User: The target is an antibiotic biosynthesis monooxygenase from Halobacteria.

Target sequence: MVYSLQRAVVGDYEEWKTIVEELADRRAESGSQGGQLFKSPANPNEIVVLFEWESEEKAREFMEEVIPAKQWDRARIHSYEIHFLEHVEDLDA

Starting minibinder: SLKEILRKMSDDELFEAGKAILREAKAEGKDMDSAASGVLYLISQHEFLLNGAATSRSNRMNRRAVAEVAQ

Folding the sequences together gives this model.
């Protein structure tokens, strides 16, 4: 079990989200267990997505396939970061 | 394949390729914000293929390419 953390500043949030939603079935086929989408209240074009995956290897294959896709031009991405993470422990409030 | 080509590129080659893409888009009168988004994904994919992550390094290279083409 692995997590992917993506951070982006997007010029067109609606287009970005449409593309992400169009990829949902392909993401699930690569072992995605679902995810959470966050927006910065101070900068609503700054987003963070945390996805859970069964396998890092299959998550990488998915990412390598979709990251270079021309359709992301419509999202007008200004910055983009992605990291894989392992869960360590839950913290109390 | 594109992945094989990217994996073998040096940072300098990638940077020059990104600028070439932006220059062509500018010459064609295309939306430069959209073109820069595409180049960022190319640069980020290169870093991802080599290191398994995309970081602020790719963002800096992209901003540099955009700035140089805008001059």
């Amino acid at each position: 079990m692995v997590y992917s953390l993506q951070r982006a500043v997007v010029g067109d949030y609606e287009e970005w989200k449409t593309i992400v939603e169009e990829l949902a079935d392909r993401r699930a086929e690569s072992g995605s267990q679902g995810g959470q989408l966050f927006k910065s209240p101070a900068n609503p074009n700054e987003i963070v997505v945390l996805f859970e995956w069964e396998s890092e290897e299959k998550a990488r294959e998915f990412m390598e396939e979709v990251i270079p896709a021309k359709q992301w031009d419509r999202a007008r991405i200004h910055s983009y970061e992605i990291h894989f993470l392992e869960h360590v422990e839950d913290l109390d409030a | 394949s594109l992945k094989e080509i990217l994996r073998k590129m040096s940072d300098d080659e990638l940077f020059e390729a990104g600028k070439a893409i932006l220059r062509e888009a500018k010459a064609e009168g295309k939306d430069m914000d959209s073109a820069a988004s595409g180049v960022l994904y190319l640069i980020s994919q290169h870093e991802f293929l080599l290191n398994g992550a995309a970081t602020s390094r790719s963002n800096r290279m992209n901003r540099r390419a955009v700035a140089e083409v805008a001059q």

Expert: Every structure and binding outcome here is a computed prediction, with no measurement behind it.

User: What do Y41F and A53S do to the binder?

Expert: The pair is predicted to be tolerated, ranking about the same, so the starting sequence remains the working design. In helix 3, Phe41 keeps the tyrosine's contacts with the target's Ile67, Trp72 and Tyr80 and adds Ile77, suggesting the hydroxyl is dispensable. Loop residue Ser53, like the alanine, only grazes the target's Ile82 and His83.

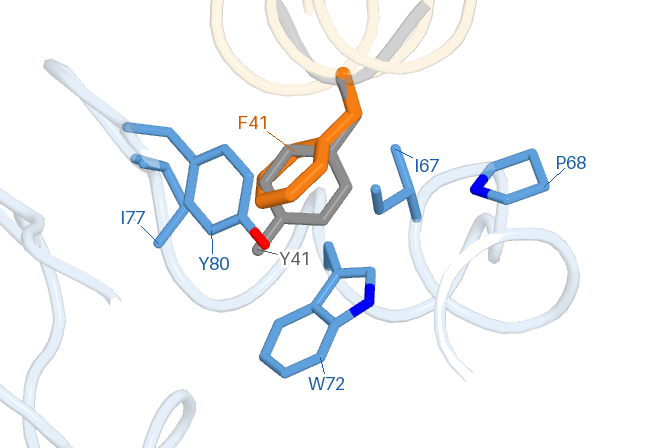
Y41F near the target's Ile67, Trp72, Ile77 and Tyr80, with the old side chain gray, the new one orange and target residues blue. In every panel, a dashed line is a polar contact in that particular model; the text follows the consensus of the predictions, so the two can differ.

User: What about D31Q with S44M?

Expert: Computed binding goes down sharply, and both are dropped. Asp31, in a loop, forms a salt bridge with the target's Arg76, while Ser44 in helix 3 rests against its Tyr80. Glutamine removes the charge and methionine adds bulk. Either could matter, but the variant cannot be placed reliably on the target, so its contacts are unknown.

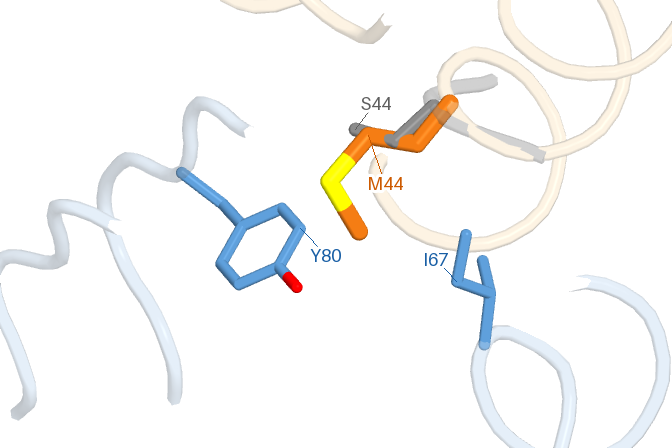
S44M beside the target's Ile67 and Tyr80.

User: How does F48Y fare?

Expert: It ranks far worse and is not kept. Phe48, in helix 3, lies against the target's Arg60, Met63, Glu64, Ile82 and Phe84. Tyrosine gains a hydrogen bond to Arg60 but loses Ile82. In this setting, the hydroxyl may draw the ring away from part of the hydrophobic patch.

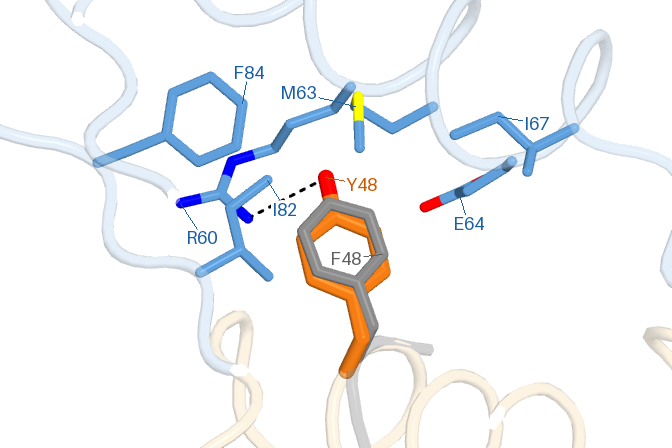
F48Y among the target's Arg60, Met63, Glu64, Ile82 and Phe84.

User: And D33Q, in helix 3?

Expert: That change is predicted to be damaging, so Asp33 stays. The aspartate makes a salt bridge with the target's Arg76 and a hydrogen bond to its His78. Glutamine still touches Arg76 and hydrogen-bonds to it, but the charge pairing and the His78 bond disappear. A neutral amide seems a poor substitute for the carboxylate.

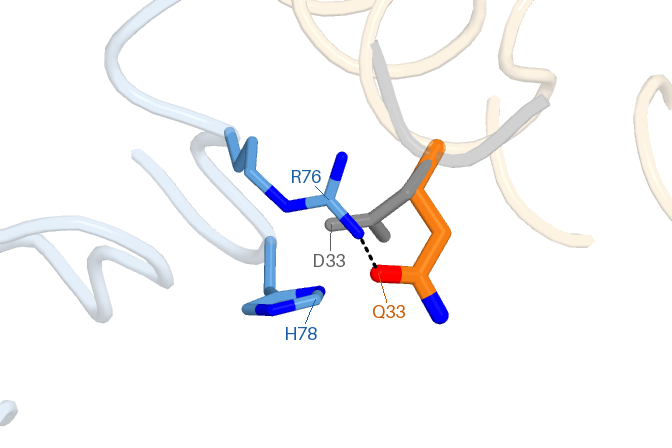
D33Q with the target's Arg76 and His78.

User: What happens with S34N and A54F?

Expert: Computed binding falls a long way, and neither is retained. In helix 3, Asn34 trades the serine's hydrogen bond to the backbone of the target's Asp73 for one to Arg76. Loop residue Phe54 keeps the alanine's Tyr80 contact and backbone bond with Ile82, and also lies against Glu81 and Ile82. Meanwhile, the binder's Asp33 loses its bond to His78, and Ser37 its Trp72 bond and Ile77 packing. The larger side chains may unseat helix 3, though their effects cannot be separated.

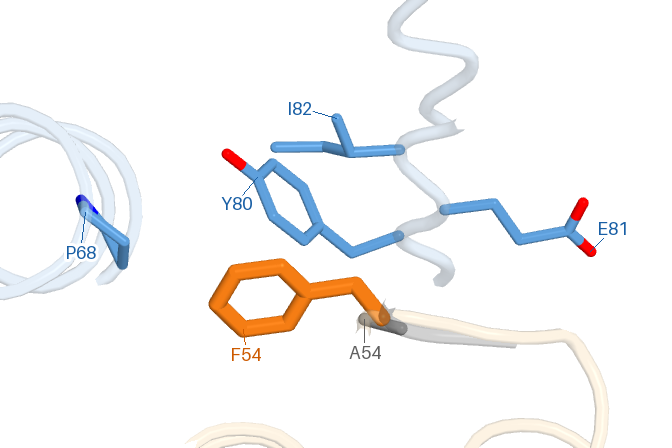
A54F near the target's Tyr80, Glu81 and Ile82.

User: How about S34F with G38P?

Expert: The variant ranks worse and is set aside. Both original helix 3 residues hydrogen-bond to the target's Asp73. Phe34 instead leans on Arg76, and Pro38, having no backbone NH to donate, merely touches Asp73. The binder also loses the Asp31 salt bridge to Arg76, the Ser37 bond to Trp72 and the Ser44 contact with Tyr80. Proline may distort the helix, but it is not tested alone.

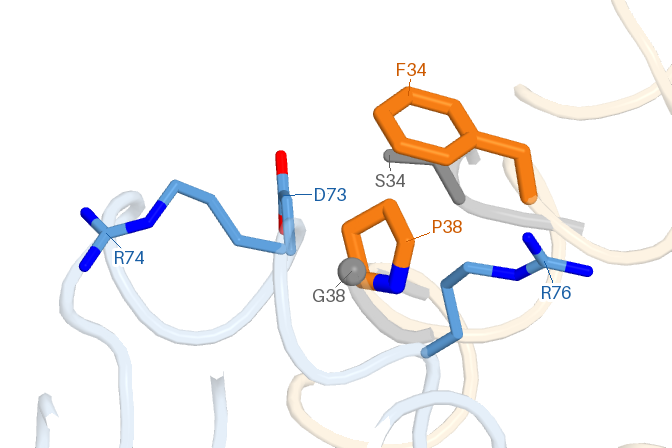
S34F and G38P beside the target's Asp73, Arg74 and Arg76.

User: What is the result of F48L with A53Y?

Expert: Computed binding holds roughly level, and the working design stays the same. Leu48 touches only the target's Met63 and Ile82, with a backbone hydrogen bond to Arg60. Tyr53 settles against the target's His83, which alanine hardly reaches, while the binder's Ala54 loses contact with Tyr80. A gain at 53 might offset a loss at 48, or both may be neutral.

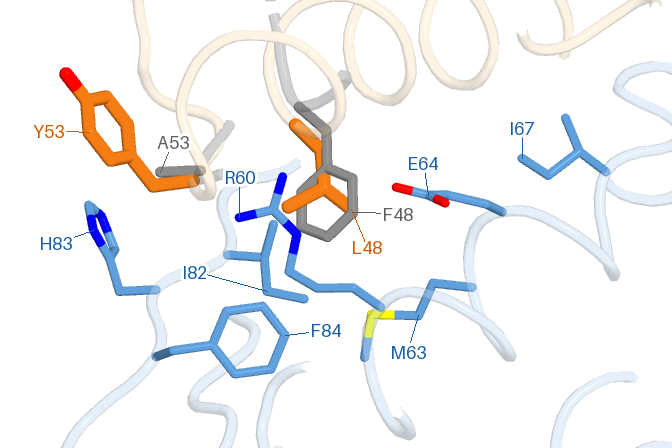
F48L and A53Y near the target's Arg60, Met63, Ile82 and His83.

User: And T55N, in the same loop as position 53?

Expert: It is predicted to be severely damaging, so Thr55 remains. The threonine only brushes the target's Tyr80, Glu81 and His83, and the variant has no dependable bound arrangement. Such light contacts do not explain the loss. Threonine's branched side chain may help shape the loop.

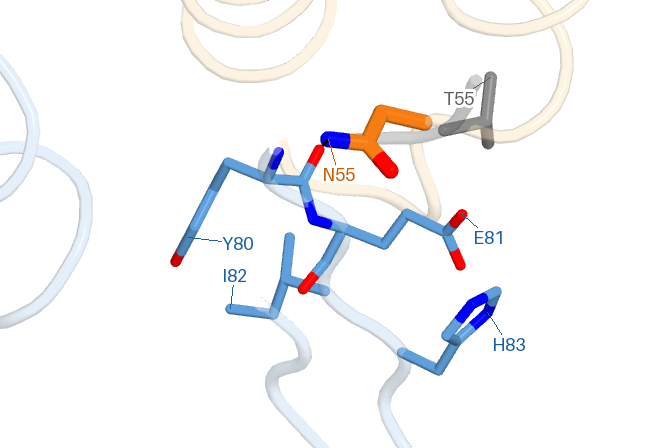
T55N near the target's Tyr80, Glu81 and His83.

User: What do K3F and Y41F do together?

Expert: Computed binding goes down, and the pair is dropped. In helix 1, Phe3 still touches the target's Glu64 but cannot form the lysine's salt bridge. Phe41 keeps the tyrosine's partners. Since Y41F is tolerated alongside A53S, the missing charge is the likelier cause, though it is not isolated.

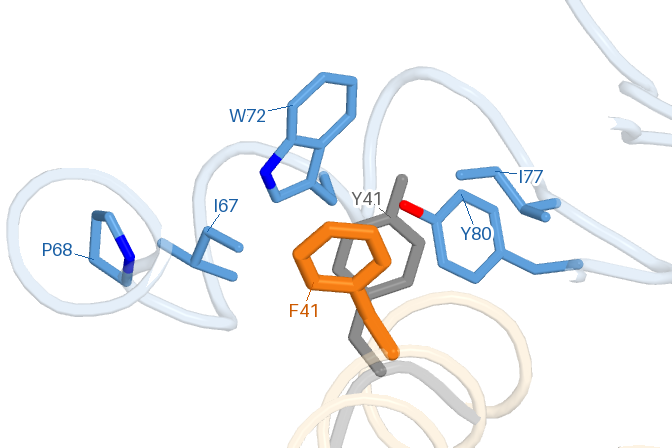
Y41F with the target's Ile67, Trp72 and Tyr80.

User: What about D31W and L40F?

Expert: Together they rank far worse, and neither carries forward. Tryptophan removes the charge that pairs Asp31 with the target's Arg76. Phenylalanine puts a rigid ring where Leu40, in helix 3, fits along the target's Ile77, His78, Ser79 and Tyr80. The predicted complex is too uncertain to show new contacts. Both variants that replace Asp31 fare badly, but each includes another change.

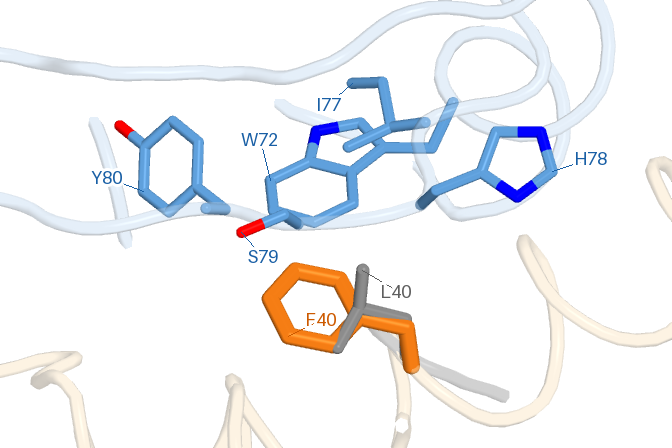
L40F beside the target's Ile77, His78, Ser79 and Tyr80.

User: How does Q45L do, in helix 3?

Expert: It is predicted to be tolerated, without displacing the working design. Leucine touches the target's Ile67 and Pro68 just as glutamine does. The binder's Ser34, Ser37 and Gly38 lose hydrogen bonds to the target's Trp72 and Asp73, while Gly52 gains one to Arg60. Those lost bonds therefore look dispensable.

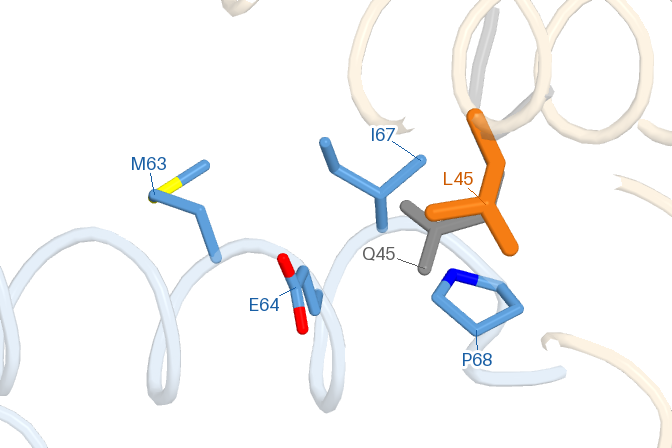
Q45L near the target's Ile67 and Pro68.

User: And Y41F with A53E?

Expert: Computed binding goes up, and this variant becomes the working design. Phe41 again adds the target's Ile77 to its contacts. Unlike alanine, Glu53 lies against the target's His83 and hydrogen-bonds to it. The binder's Gly52 bonds to Arg60, but it also does so in the neutral Y41F and A53S variant. That comparison points to glutamate, which probably has the reach that serine lacks.

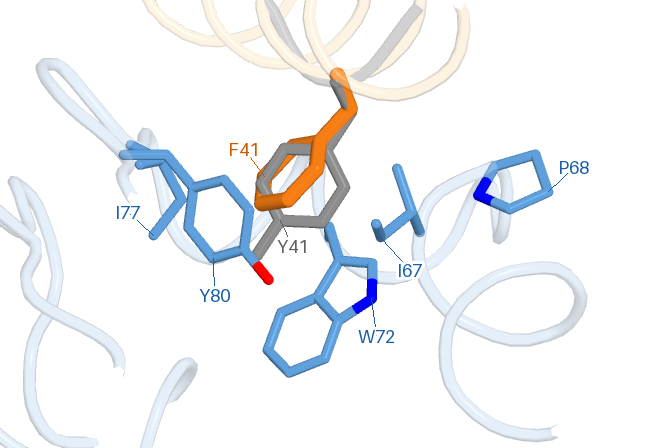
Y41F among the target's Ile67, Trp72, Ile77 and Tyr80.

User: What does F48Y do on this background?

Expert: It ranks about the same, so Phe48 stays. Tyrosine swaps packing against the target's Arg60 for a hydrogen bond to its backbone, and keeps Met63, Glu64, Ile67, Ile82 and Phe84. Holding on to Ile82 may be why the earlier penalty is absent.

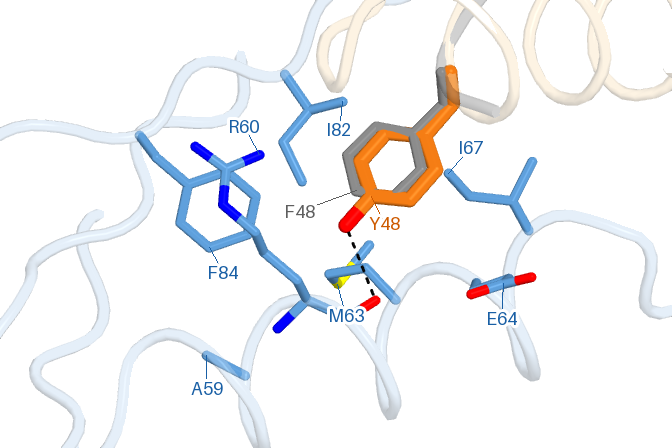
F48Y with the target's Arg60, Met63, Ile67, Ile82 and Phe84.

User: What about L49N, in helix 3?

Expert: The prediction is that it is damaging, and Leu49 is retained. Leucine sits against the target's Glu64, which asparagine scarcely reaches. A nonpolar side chain may cover the glutamate's carbon stem better, and asparagine is also less suited to helices.

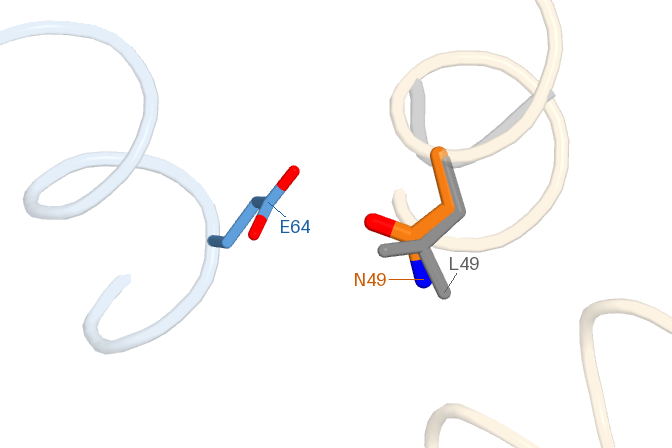
L49N beside the target's Glu64.

User: How does F41I turn out?

Expert: It ranks better and joins the working design. Of the ring's target partners, Ile67, Trp72, Ile77 and Tyr80, isoleucine keeps only Ile67. The binder's Asp33 regains a salt bridge with Arg76 that had lapsed, while Ser37 and Gly38 lose hydrogen bonds to Trp72 and Asp73. The contacts do not clearly explain the gain, though a smaller side chain may let helix 3 settle more comfortably.

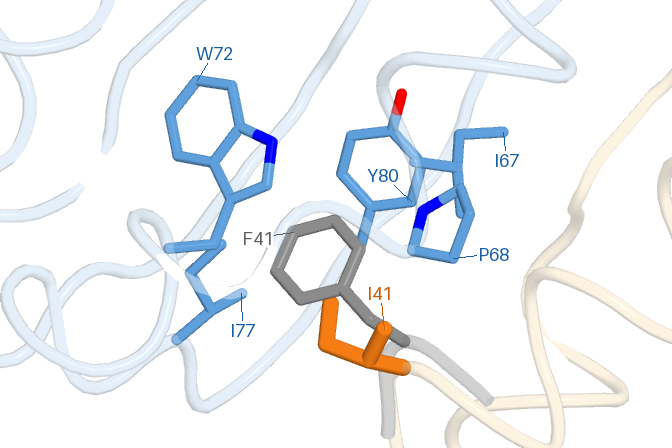
F41I near the target's Ile67, Trp72, Ile77 and Tyr80.

User: What about A36S together with F48Y?

Expert: The pair is predicted to be advantageous, and both enter the working design. Neither alanine nor serine at 36, in helix 3, makes lasting contact with the target. Tyr48 hydrogen-bonds to the backbone of the target's Arg60 and keeps the hydrophobic contacts, while the binder's Ile41 loses touch with Ile67. Neither change is tested alone on this background, so the credit cannot be assigned.

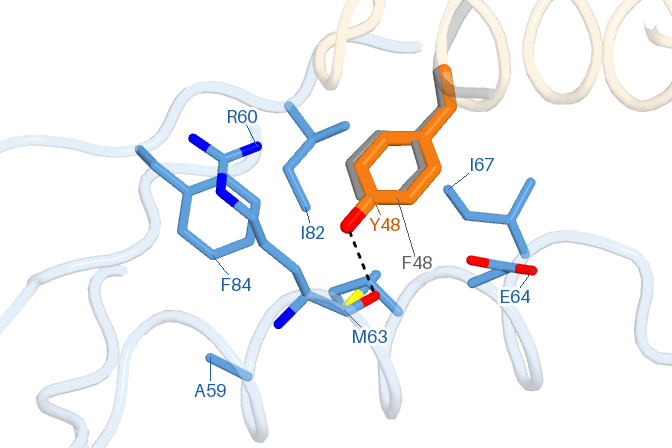
F48Y among the target's Arg60, Met63, Glu64, Ile82 and Phe84.

User: And Q45I?

Expert: Computed binding drops steeply, so Gln45 stays. Glutamine now touches only the target's Pro68. Isoleucine adds Ile67, but the binder's Lys3 loses a salt bridge with Glu65. Since leucine is tolerated in an earlier design, hydrophobicity alone is an unlikely cause. Branching close to the backbone may fit poorly here.

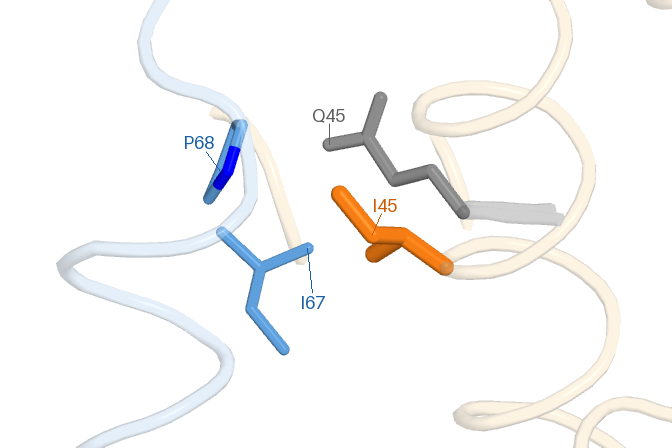
Q45I beside the target's Ile67 and Pro68.

User: What does E53I do?

Expert: It ranks far worse, and Glu53 is kept. Isoleucine cannot hydrogen-bond to the target's His83 and only skims that residue and Ile82. The binder's Leu40, Gln45 and Tyr48 lose interactions with His78, Pro68 and Arg60 respectively, and its Lys30 nears the target's like-charged Lys70. Ser34 and Ser37 recover their bonds to Asp73 and Trp72, apparently without compensating. This supports Glu53 as an anchor for the loop.

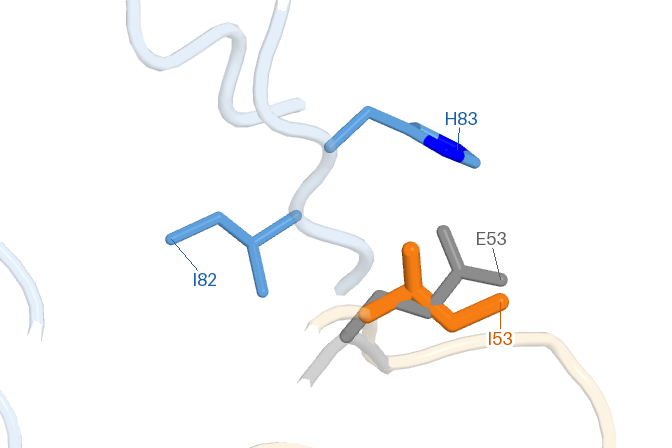
E53I near the target's Ile82 and His83.

User: Which design is best overall?

Expert: The one carrying A36S, Y41I, F48Y and A53E. It ranks far better than the start, with a confidently predicted interface.

Its sequence: SLKEILRKMSDDELFEAGKAILREAKAEGKDMDSASSGVLILISQHEYLLNGEATSRSNRMNRRAVAEVAQ

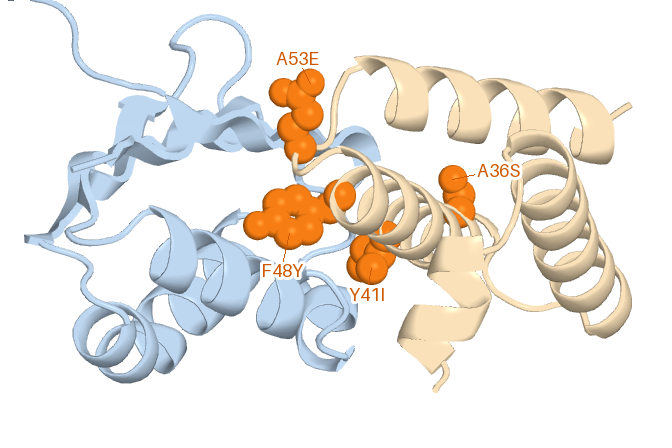
The final complex, with the target pale blue, the binder pale orange and side chains that differ from the start as orange spheres.

User: So what does this target want from a binder?

Expert: The predictions favor complementary charges around a hydrophobic center. Acidic binder residues at 31 and 33 meet the target's Arg76, with the clearest evidence for Asp33, and Lys3 pairs with its Glu64 and Glu65. Position 48 needs a side chain that covers the target's Met63 and Ile82, and tyrosine suits it only in some backgrounds. Leu49 covers Glu64, while Leu40 and Asn59 lie along the target strand around Ser79.

In the binder's loop, the predictions favor Glu53 reaching the target's His83, Ala54 pairing backbones with Ile82, and threonine at 55. At 41, isoleucine is preferred over an aromatic ring despite touching less of the target.

They argue against neutralizing the salt bridges, against isoleucine at 45 or 53, and against asparagine at 49 or 55. Added bulk at 34, 40, 44 or 54 and proline at 38 also look risky, though these appear only in paired changes.